# A nanobody against a bacterial lipocalin-like protein

## The target and its site

The target is a protein from Rhodobacterales containing a lipocalin/cytosolic fatty-acid binding domain; the sequence used may be one domain of it. Lipocalins are typically small β-barrel proteins that carry greasy molecules.

Target sequence: MLKRALLILPLLAACAAPPGPSLRDAAAPISSNAAFDAGRFADVWHVVATYGSEARCGPLAETWVVTGPRRYQVTGTGCGPNGARAFATEARVTGPGRIARTGLAGPEEFWVLWVDADYRIAVIGTPSGRFARVLSRSPGARGDLMQAARDVLRFNGYDPAGLIPI

The binder is a nanobody, a single antibody domain that meets its target through three loops, CDR1 to CDR3, and here also through part of its framework. Both chains are numbered sequentially, not by an antibody scheme.

Starting nanobody: QVQLQESGGGLVQAGGSLRLSCAASAALSPGNAVGWYRQAPGKERAAAAAAVGDDDTLAADSVKGRFTISRDNAKNTVYLQMNSLKPEDTAVYYCAADRRGSGPLAYWGQGTQVTVSS

Computed backbone of the complex, before any changes:
Amino acid sequence: MLKRALLILPLLAACAAPPGPSLRDAAAPISSNAAFDAGRFADVWHVVATYGSEARCGPLAETWVVTGPRRYQVTGTGCGPNGARAFATEARVTGPGRIARTGLAGPEEFWVLWVDADYRIAVIGTPSGRFARVLSRSPGARGDLMQAARDVLRFNGYDPAGLIPI
Amino acid sequence: QVQLQESGGGLVQAGGSLRLSCAASAALSPGNAVGWYRQAPGKERAAAAAAVGDDDTLAADSVKGRFTISRDNAKNTVYLQMNSLKPEDTAVYYCAADRRGSGPLAYWGQGTQVTVSS
């Protein structure tokens, strides 16, 4: 049985695009990491797995530099419509493990769903289900940390079988 | 194949506590995800709490701070400690585990009813 995405034209936010198909069960709850430490989250992150068309861009990396209270400058390579491209954005912490930034495909509610105790791996999702990513300090990740990441995604309503290592 | 059996449900007054148990018929492999899901009347089944990573846990926002999952590997048992229970916690609670590696949740218990009276 196919779930059909409802396309909604956002009349109140002139800059917002209609939501794409959700990668997560919209009825499932989603939670961000209440113990998130913004300082420890800084520095280099590699995107080592992702969902959907972002996987076509291959390995990506970004660097998070703290620029003020609850603020970062993020630079790196992202996945745009024509492949991997350089990007730069401000990122603002809006709540525990909740970050607003602008990616190459528009605004992102960048939620840190989980990060391991040593901040070696992080799982990123969003309430709309438009994306999910696994971030690692290294270009690859240990199998046990990738397994934990899939468990986090499942808990938050994503199908872990859709996660594509890059 | 692994069978999961929940126990410890029942009727409790709001503000009370319950501990649910989930006994597995065989030891789960290292890395098997284990979690508690619940289905309230008229709602879809939703994740409540899960074990993840080395010693970390997840909890839905609605139960965060009140529910704690733990494992006793020697007994092949997973627990859900539920404190400060509210009427909206009334649901059938299911224990679930994946087969091996982070695949679909292949093993589900029969469920145990928790009813919280106001």

All structures and binding effects below are computed inferences; none has been measured.

The modelled site centers on a target helix that offers D144, Q147, A148, R150, D151, V152, R154 and F155. Beside it lie W114 on a strand and a loop containing P29, S31 and S32. The site therefore mixes greasy surface with charges of both signs. In the starting design, the binder's L58 packs against W114, V152 and F155, D56 hydrogen-bonds to W114, and framework D61 forms a salt bridge with R98. CDR3 reaches R154 through D98, G103 and L105.

## CDR1 and CDR3 over the helix

The first variant combines A33Q in CDR1 with G101N and L105V in CDR3. Checked in silico, the set looks like a large downgrade, and the starting design stays in place. There, A33 packs against the target's D151, L105 packs against R154, and G101 only grazes Q147. The variant has no reliable modelled placement, so its new contacts are unknown and the three edits cannot be separated.

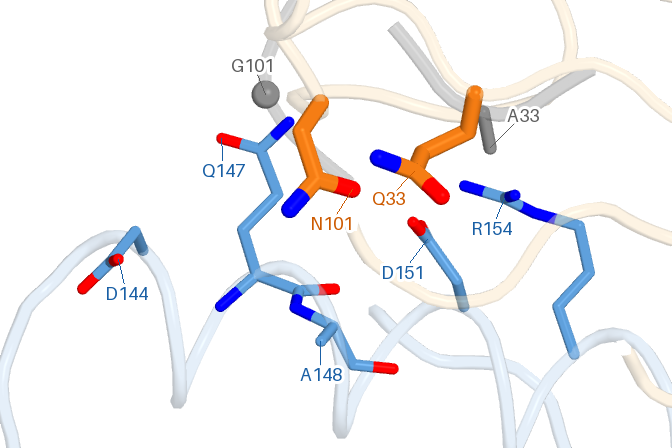
Close-up of A33Q and G101N, laid onto the earlier design's pose, with the old side chains gray, the new ones orange and target residues including Q147, D151 and R154 blue. In every panel, a dashed line is a polar contact in that particular model; a bond that most other predictions lack is treated as absent in the text.

## The CDR2 loop

The next variant has a single edit, T57->A in CDR2. It seems to bind the target far less strongly than the best design so far, by prediction, and is set aside. T57 has no steady contact with the target, and the variant's placement is too uncertain to read. The contacts do not explain this loss.

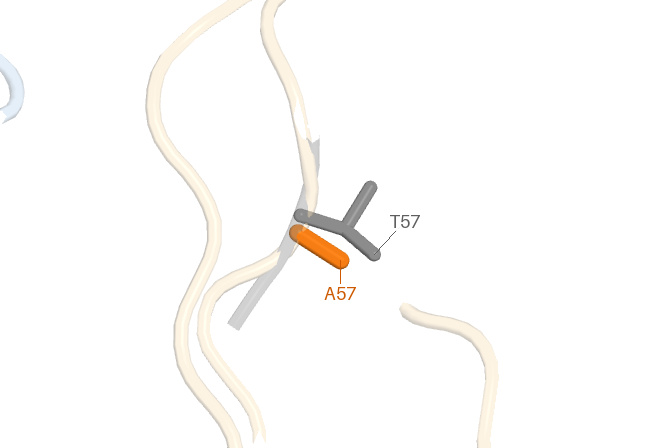
Close-up of T57A, with no target residue near enough to be drawn.

One position earlier, D56->L replaces a charged side chain with a greasy one. With this edit, the predicted association with the target seems to deteriorate greatly, and D56 is kept. D56 hydrogen-bonds to the target's W114. Leucine's side chain cannot form such a bond, which may be why the model loses a dependable pose.

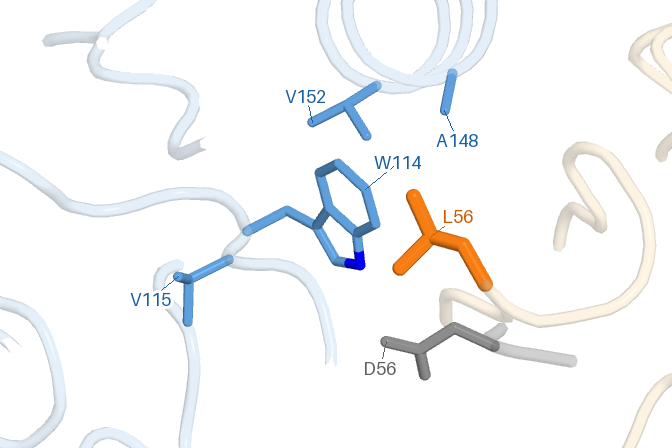
Close-up of D56L, laid onto the earlier design's pose, near the target's W114, V115, A148 and V152.

Another variant pairs G53->N in CDR2 with G103->L in CDR3. Incorporating both is predicted to reduce affinity sharply, so neither is carried forward. G53 lies lightly against the target's A148, while G103 uses its backbone to hydrogen-bond to R154. Both edits add bulk where there was no side chain, a possible source of crowding, but the pair yields no trustworthy pose and the blame cannot be divided.

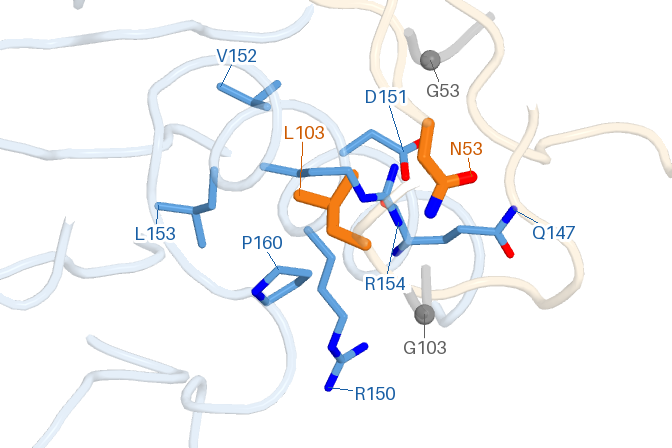
Close-up of G103L and G53N, laid onto the earlier design's pose, with target residues including Q147, D151, R154 and P160.

## CDR3 beside D151 and R154

D98->A removes a charge from CDR3. Checked in silico, this single edit looks like a plain upgrade, and it becomes the best design so far. D98 forms a salt bridge with the target's R154 but also sits near D151, which carries the same negative charge. A98 makes only slight contact with R154. Relief from the repulsion may outweigh the lost salt bridge. Elsewhere, the binder's K64 gains a hydrogen bond to S31 and packing against A34, while D61 loses a backbone hydrogen bond to S31.

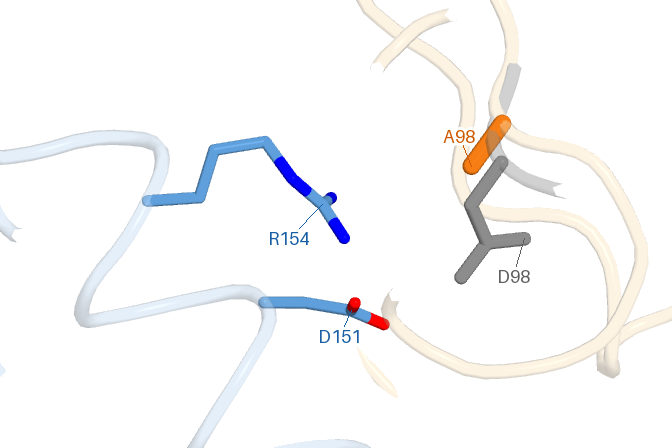
Close-up of D98A beside the target's D151 and R154.

Built on that design, the next variant combines V52->L and D56->S in CDR2 with G103->F in CDR3. It seems to bind far less strongly than the best design so far, again by prediction, and all three edits are dropped. V52 packs against the target's W114, A148 and V152, D56 hydrogen-bonds to W114, and G103 makes its backbone bond to R154. With no settled pose for the variant, the result does not show which edit matters.

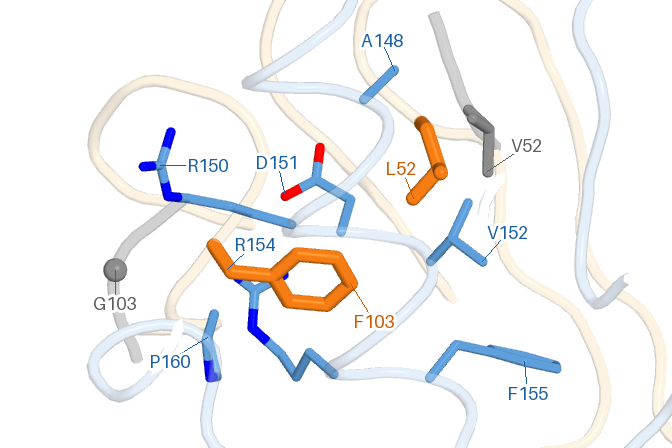
Close-up of G103F and V52L, laid onto the earlier design's pose, among target residues including A148, V152, R154 and F155.

G103->S tests a much smaller side chain, on its own. With it, the modelled association seems to deteriorate greatly, and the glycine stays. S103 keeps the backbone hydrogen bond to the target's R154, but the whole pose shifts. The binder's A59 loses its backbone bond to S31, K64 its packing on A34, and S102 its packing on R150. Even a small side chain may be too much here.

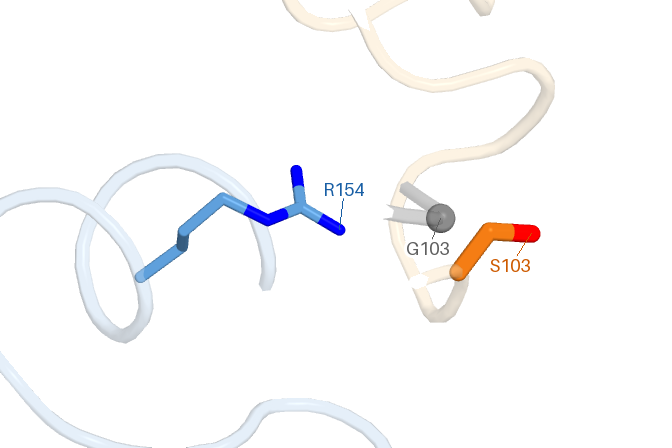
Close-up of G103S beside the target's R154.

## The greasy patch around F155

In CDR2, A50->V and L58->Y both enlarge side chains facing the target's greasy patch. Incorporating them together is predicted to reduce affinity sharply, and the design without them remains the reference. A50 packs on F155, and L58 covers W114, V152 and F155. Added size may not fit in this already packed area, although the variant's pose is unreliable and the two edits are not tested apart.

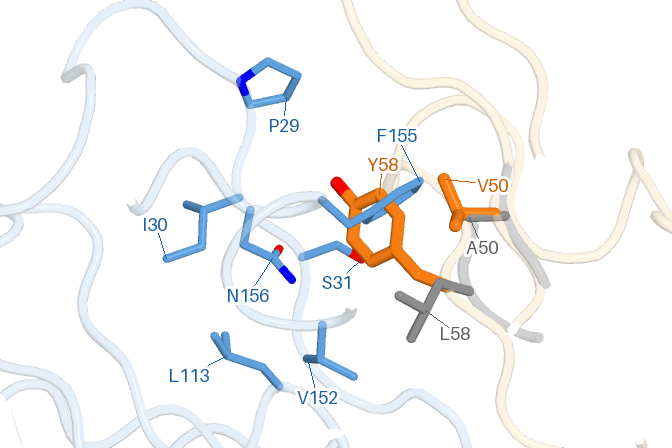
Close-up of L58Y and A50V, laid onto the earlier design's pose, near target residues including P29, L113, V152 and F155.

Another triple edit joins A33->M in CDR1, D56->S in CDR2 and R100->P in CDR3. Checked in silico, it looks like a large upgrade, and all three edits are carried forward. Where A33 only brushes D151 and R154, M33 packs against D151 and F155. S56 keeps the hydrogen bond to the target's W114 and also packs on it. R100 has no steady contact, and P100 merely grazes Q147. The longer, greasy methionine plausibly helps by covering F155, but no variant isolates any of the three. Some contact is lost: V52 no longer packs on A148, nor S102 on R150.

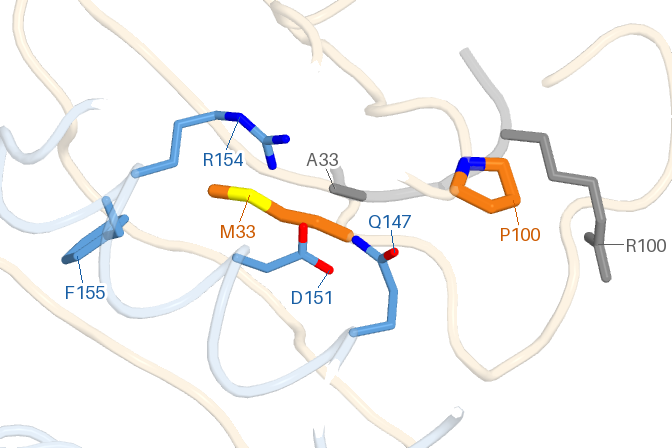
Close-up of A33M and R100P with the target's Q147, D151, R154 and F155.

## The loops between W114 and R154

The next variant carries D55->G in CDR2 and G103->S in CDR3. By prediction, it seems to bind the target far less strongly than the best design so far, which is retained. Residue 55 has no steady contact before or after, and residue 103 keeps its backbone hydrogen bond to R154. The visible change is at W114, where the binder's D54 gains packing but L58 loses it. Trading a greasy contact for a charged one may be unfavorable, though the pair leaves the cause open.

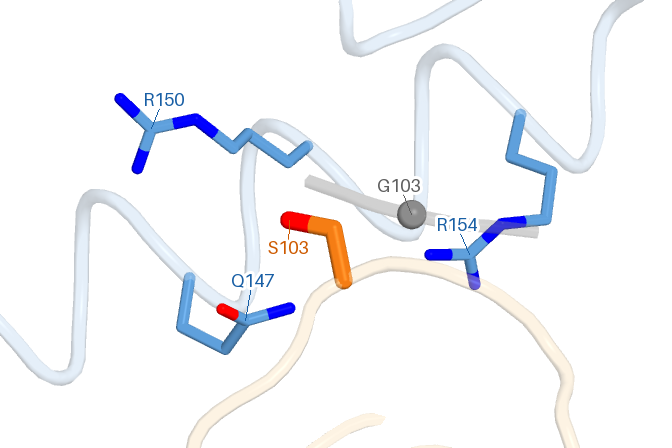
Close-up of G103S, with the old binder laid onto the new pose, near the target's Q147, R150 and R154.

V52->L, now alone, adds a little length to a greasy CDR2 side chain. With this edit, the predicted association seems to deteriorate greatly, and valine is kept. V52 packs against the target's D151, but the leucine variant has no pose firm enough to compare. Since both residues are greasy, size or shape is the likelier issue.

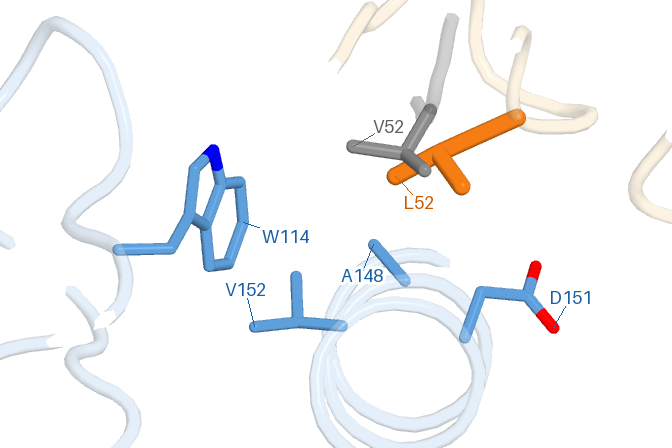
Close-up of V52L near the target's W114, A148, D151 and V152.

N32->S in CDR1 and L105->M in CDR3 are tried together. Incorporating them is predicted to boost affinity, a plain gain, and both enter the best design so far. N32 has no steady contact, whereas S32 lightly meets the target's D151. M105 packs on R154 as L105 did. Nearby, M33 gains a backbone hydrogen bond to D151, which may contribute, but the pair does not reveal which edit is responsible.

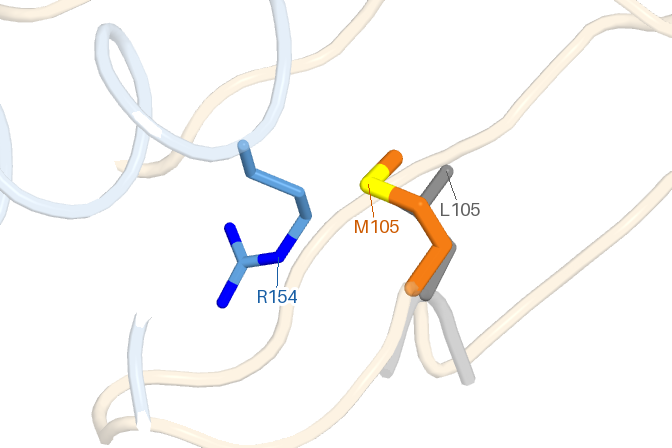
Close-up of L105M beside the target's R154.

The following variant combines V52->Y with G103->D. Checked in silico, it looks like a large downgrade, and both original residues stay. V52 now has only light contact with W114, D151 and V152, while G103 still bonds to R154 through its backbone. Tyrosine is much bulkier than valine, so crowding is plausible. The aspartate might have been expected to suit the positive R154, but the pose is unclear and the edits are not separated.

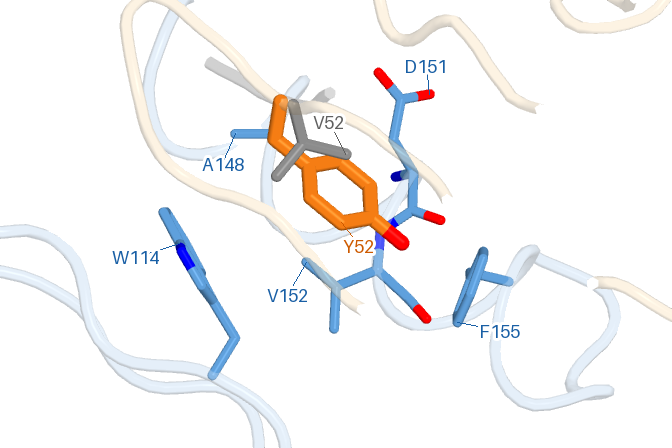
Close-up of V52Y, laid onto the earlier design's pose, near target residues including W114, D151 and F155.

S32->G, G53->D and S102->A change all three CDRs at once. The resulting variant seems to bind far less strongly than the best design so far, by prediction, and none of the edits is adopted. S32 and G53 lie lightly against the target's D151 and A148. S102 packs on P160 and A161 and shares a backbone-to-backbone hydrogen bond with A161. An aspartate at 53 would add negative charge near a helix that already bears D144 and D151, one possible drawback, but the model gives no firm pose to test this.

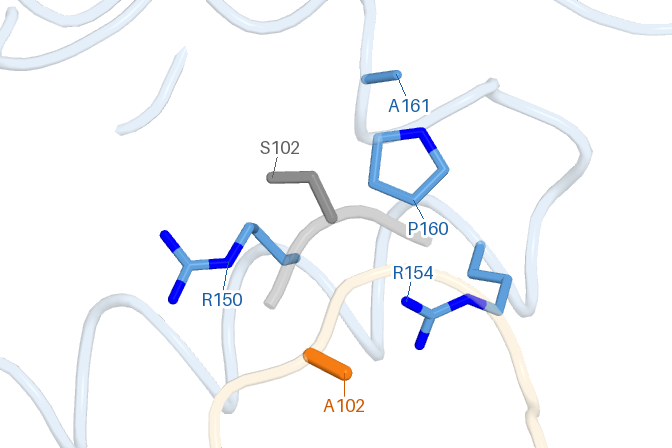
Close-up of S102A, laid onto the earlier design's pose, near the target's R150, R154, P160 and A161.

## CDR3 against Q147 and R150

G31->S in CDR1 is paired with G101->Y in CDR3. With these edits, the modelled association seems to deteriorate greatly, so both glycines remain. S31 makes only light contact with the target's Q147 and D151. G101 has backbone hydrogen bonds to Q147 and R150, of which Y101 keeps only the first. S102 gains a backbone bond to R154 but loses its packing on A161. Tyrosine's bulk may disturb this close backbone contact, though the serine could also play a part.

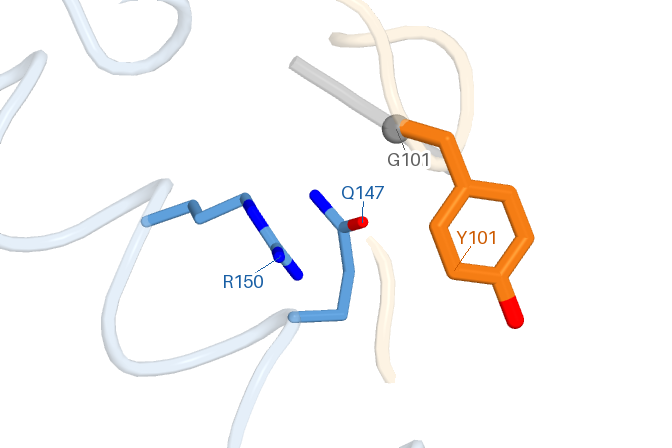
Close-up of G101Y beside the target's Q147 and R150.

G53->A and G101->L come next. Incorporating both is predicted to reduce affinity sharply, and the design is left as it was. A53 actually gains contact, packing on the target's Q147 and A148 and adding a backbone hydrogen bond to D151. L101, however, loses the backbone bond to R150, and S102 again loses its packing on A161. The losses in CDR3 may outweigh the gains in CDR2, but the edits are not tested separately.

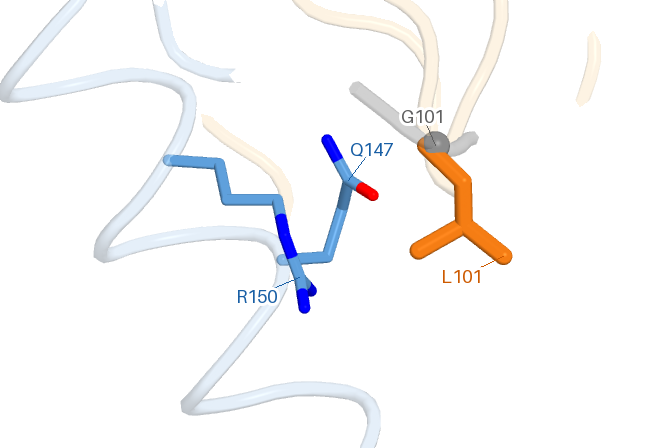
Close-up of G101L beside the target's Q147 and R150.

One more variant brings together S32->T in CDR1, A50->P in CDR2 and G103->S in CDR3. Checked in silico, it looks like a large downgrade, and none of its edits is kept. S32 touches D151 lightly, A50 packs on F155, and G103 bonds to R154 through its backbone. The variant's pose is unreliable. G103->S also fares badly alone in an earlier background, so it may contribute here, but the other two edits cannot be cleared.

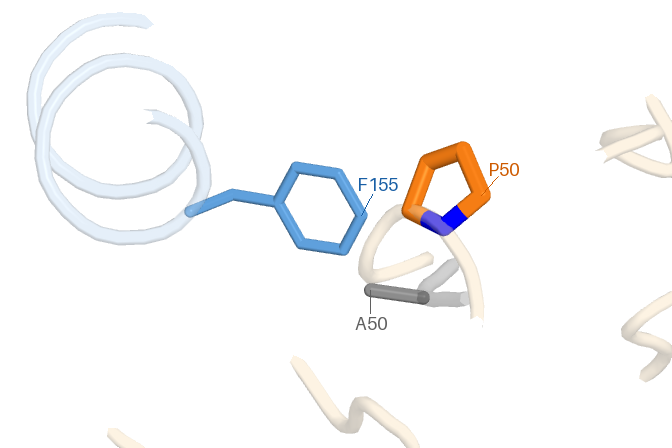
Close-up of A50P, laid onto the earlier design's pose, beside the target's F155.

## The final complex

The best design overall is the one reached with N32->S and L105->M. It also carries D98->A, A33->M, D56->S and R100->P, and is predicted to bind far more strongly than the starting nanobody.

Final nanobody: QVQLQESGGGLVQAGGSLRLSCAASAALSPGSMVGWYRQAPGKERAAAAAAVGDDSTLAADSVKGRFTISRDNAKNTVYLQMNSLKPEDTAVYYCAAARPGSGPMAYWGQGTQVTVSS

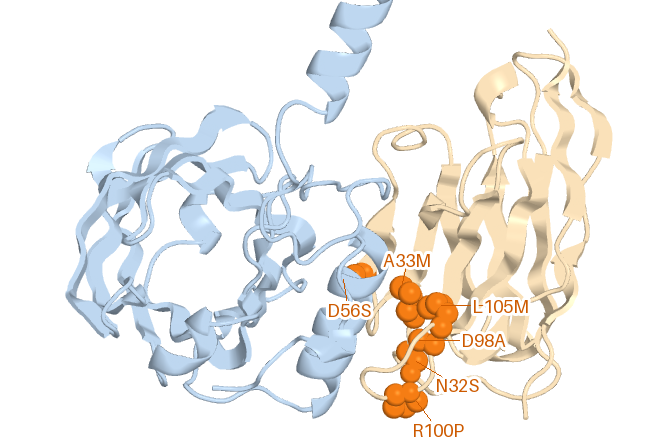
The whole final complex, with the target pale blue, the binder pale orange and the side chains that differ from the start shown as orange spheres.

## What this target wants from a binder

The predictions favor a greasy center. Around the target's W114, V152 and F155, the final design uses L58, A50 and M33. Methionine at 33 arrives within a successful group, while larger residues at 50 and 58 fail only as a pair. Position 52 favors valine: leucine fails there even alone.

Position 56 favors a polar side chain that can hydrogen-bond to W114. Leucine fails alone; serine appears in one failed group and one successful one, where it keeps that bond. T57 is also worth keeping, for reasons the contacts do not show.

In CDR3, the predictions favor glycine at 103, since serine fails alone and every other replacement fails in company. Glycine also looks preferable at 101 and 53, though no replacement there is tested by itself. Position 105 favors a greasy side chain against R154, with methionine part of a successful pair and valine part of a failed trio.

Charge needs care. Removing the negative charge at 98, close to the target's D151, helps on its own despite the lost salt bridge. Negative charge appears better placed at D61, facing R98, while K64 bonds to S31 and S32; neither framework residue is varied here. The main things to avoid are added bulk at the CDR3 glycines and at V52, and negative charge facing D151.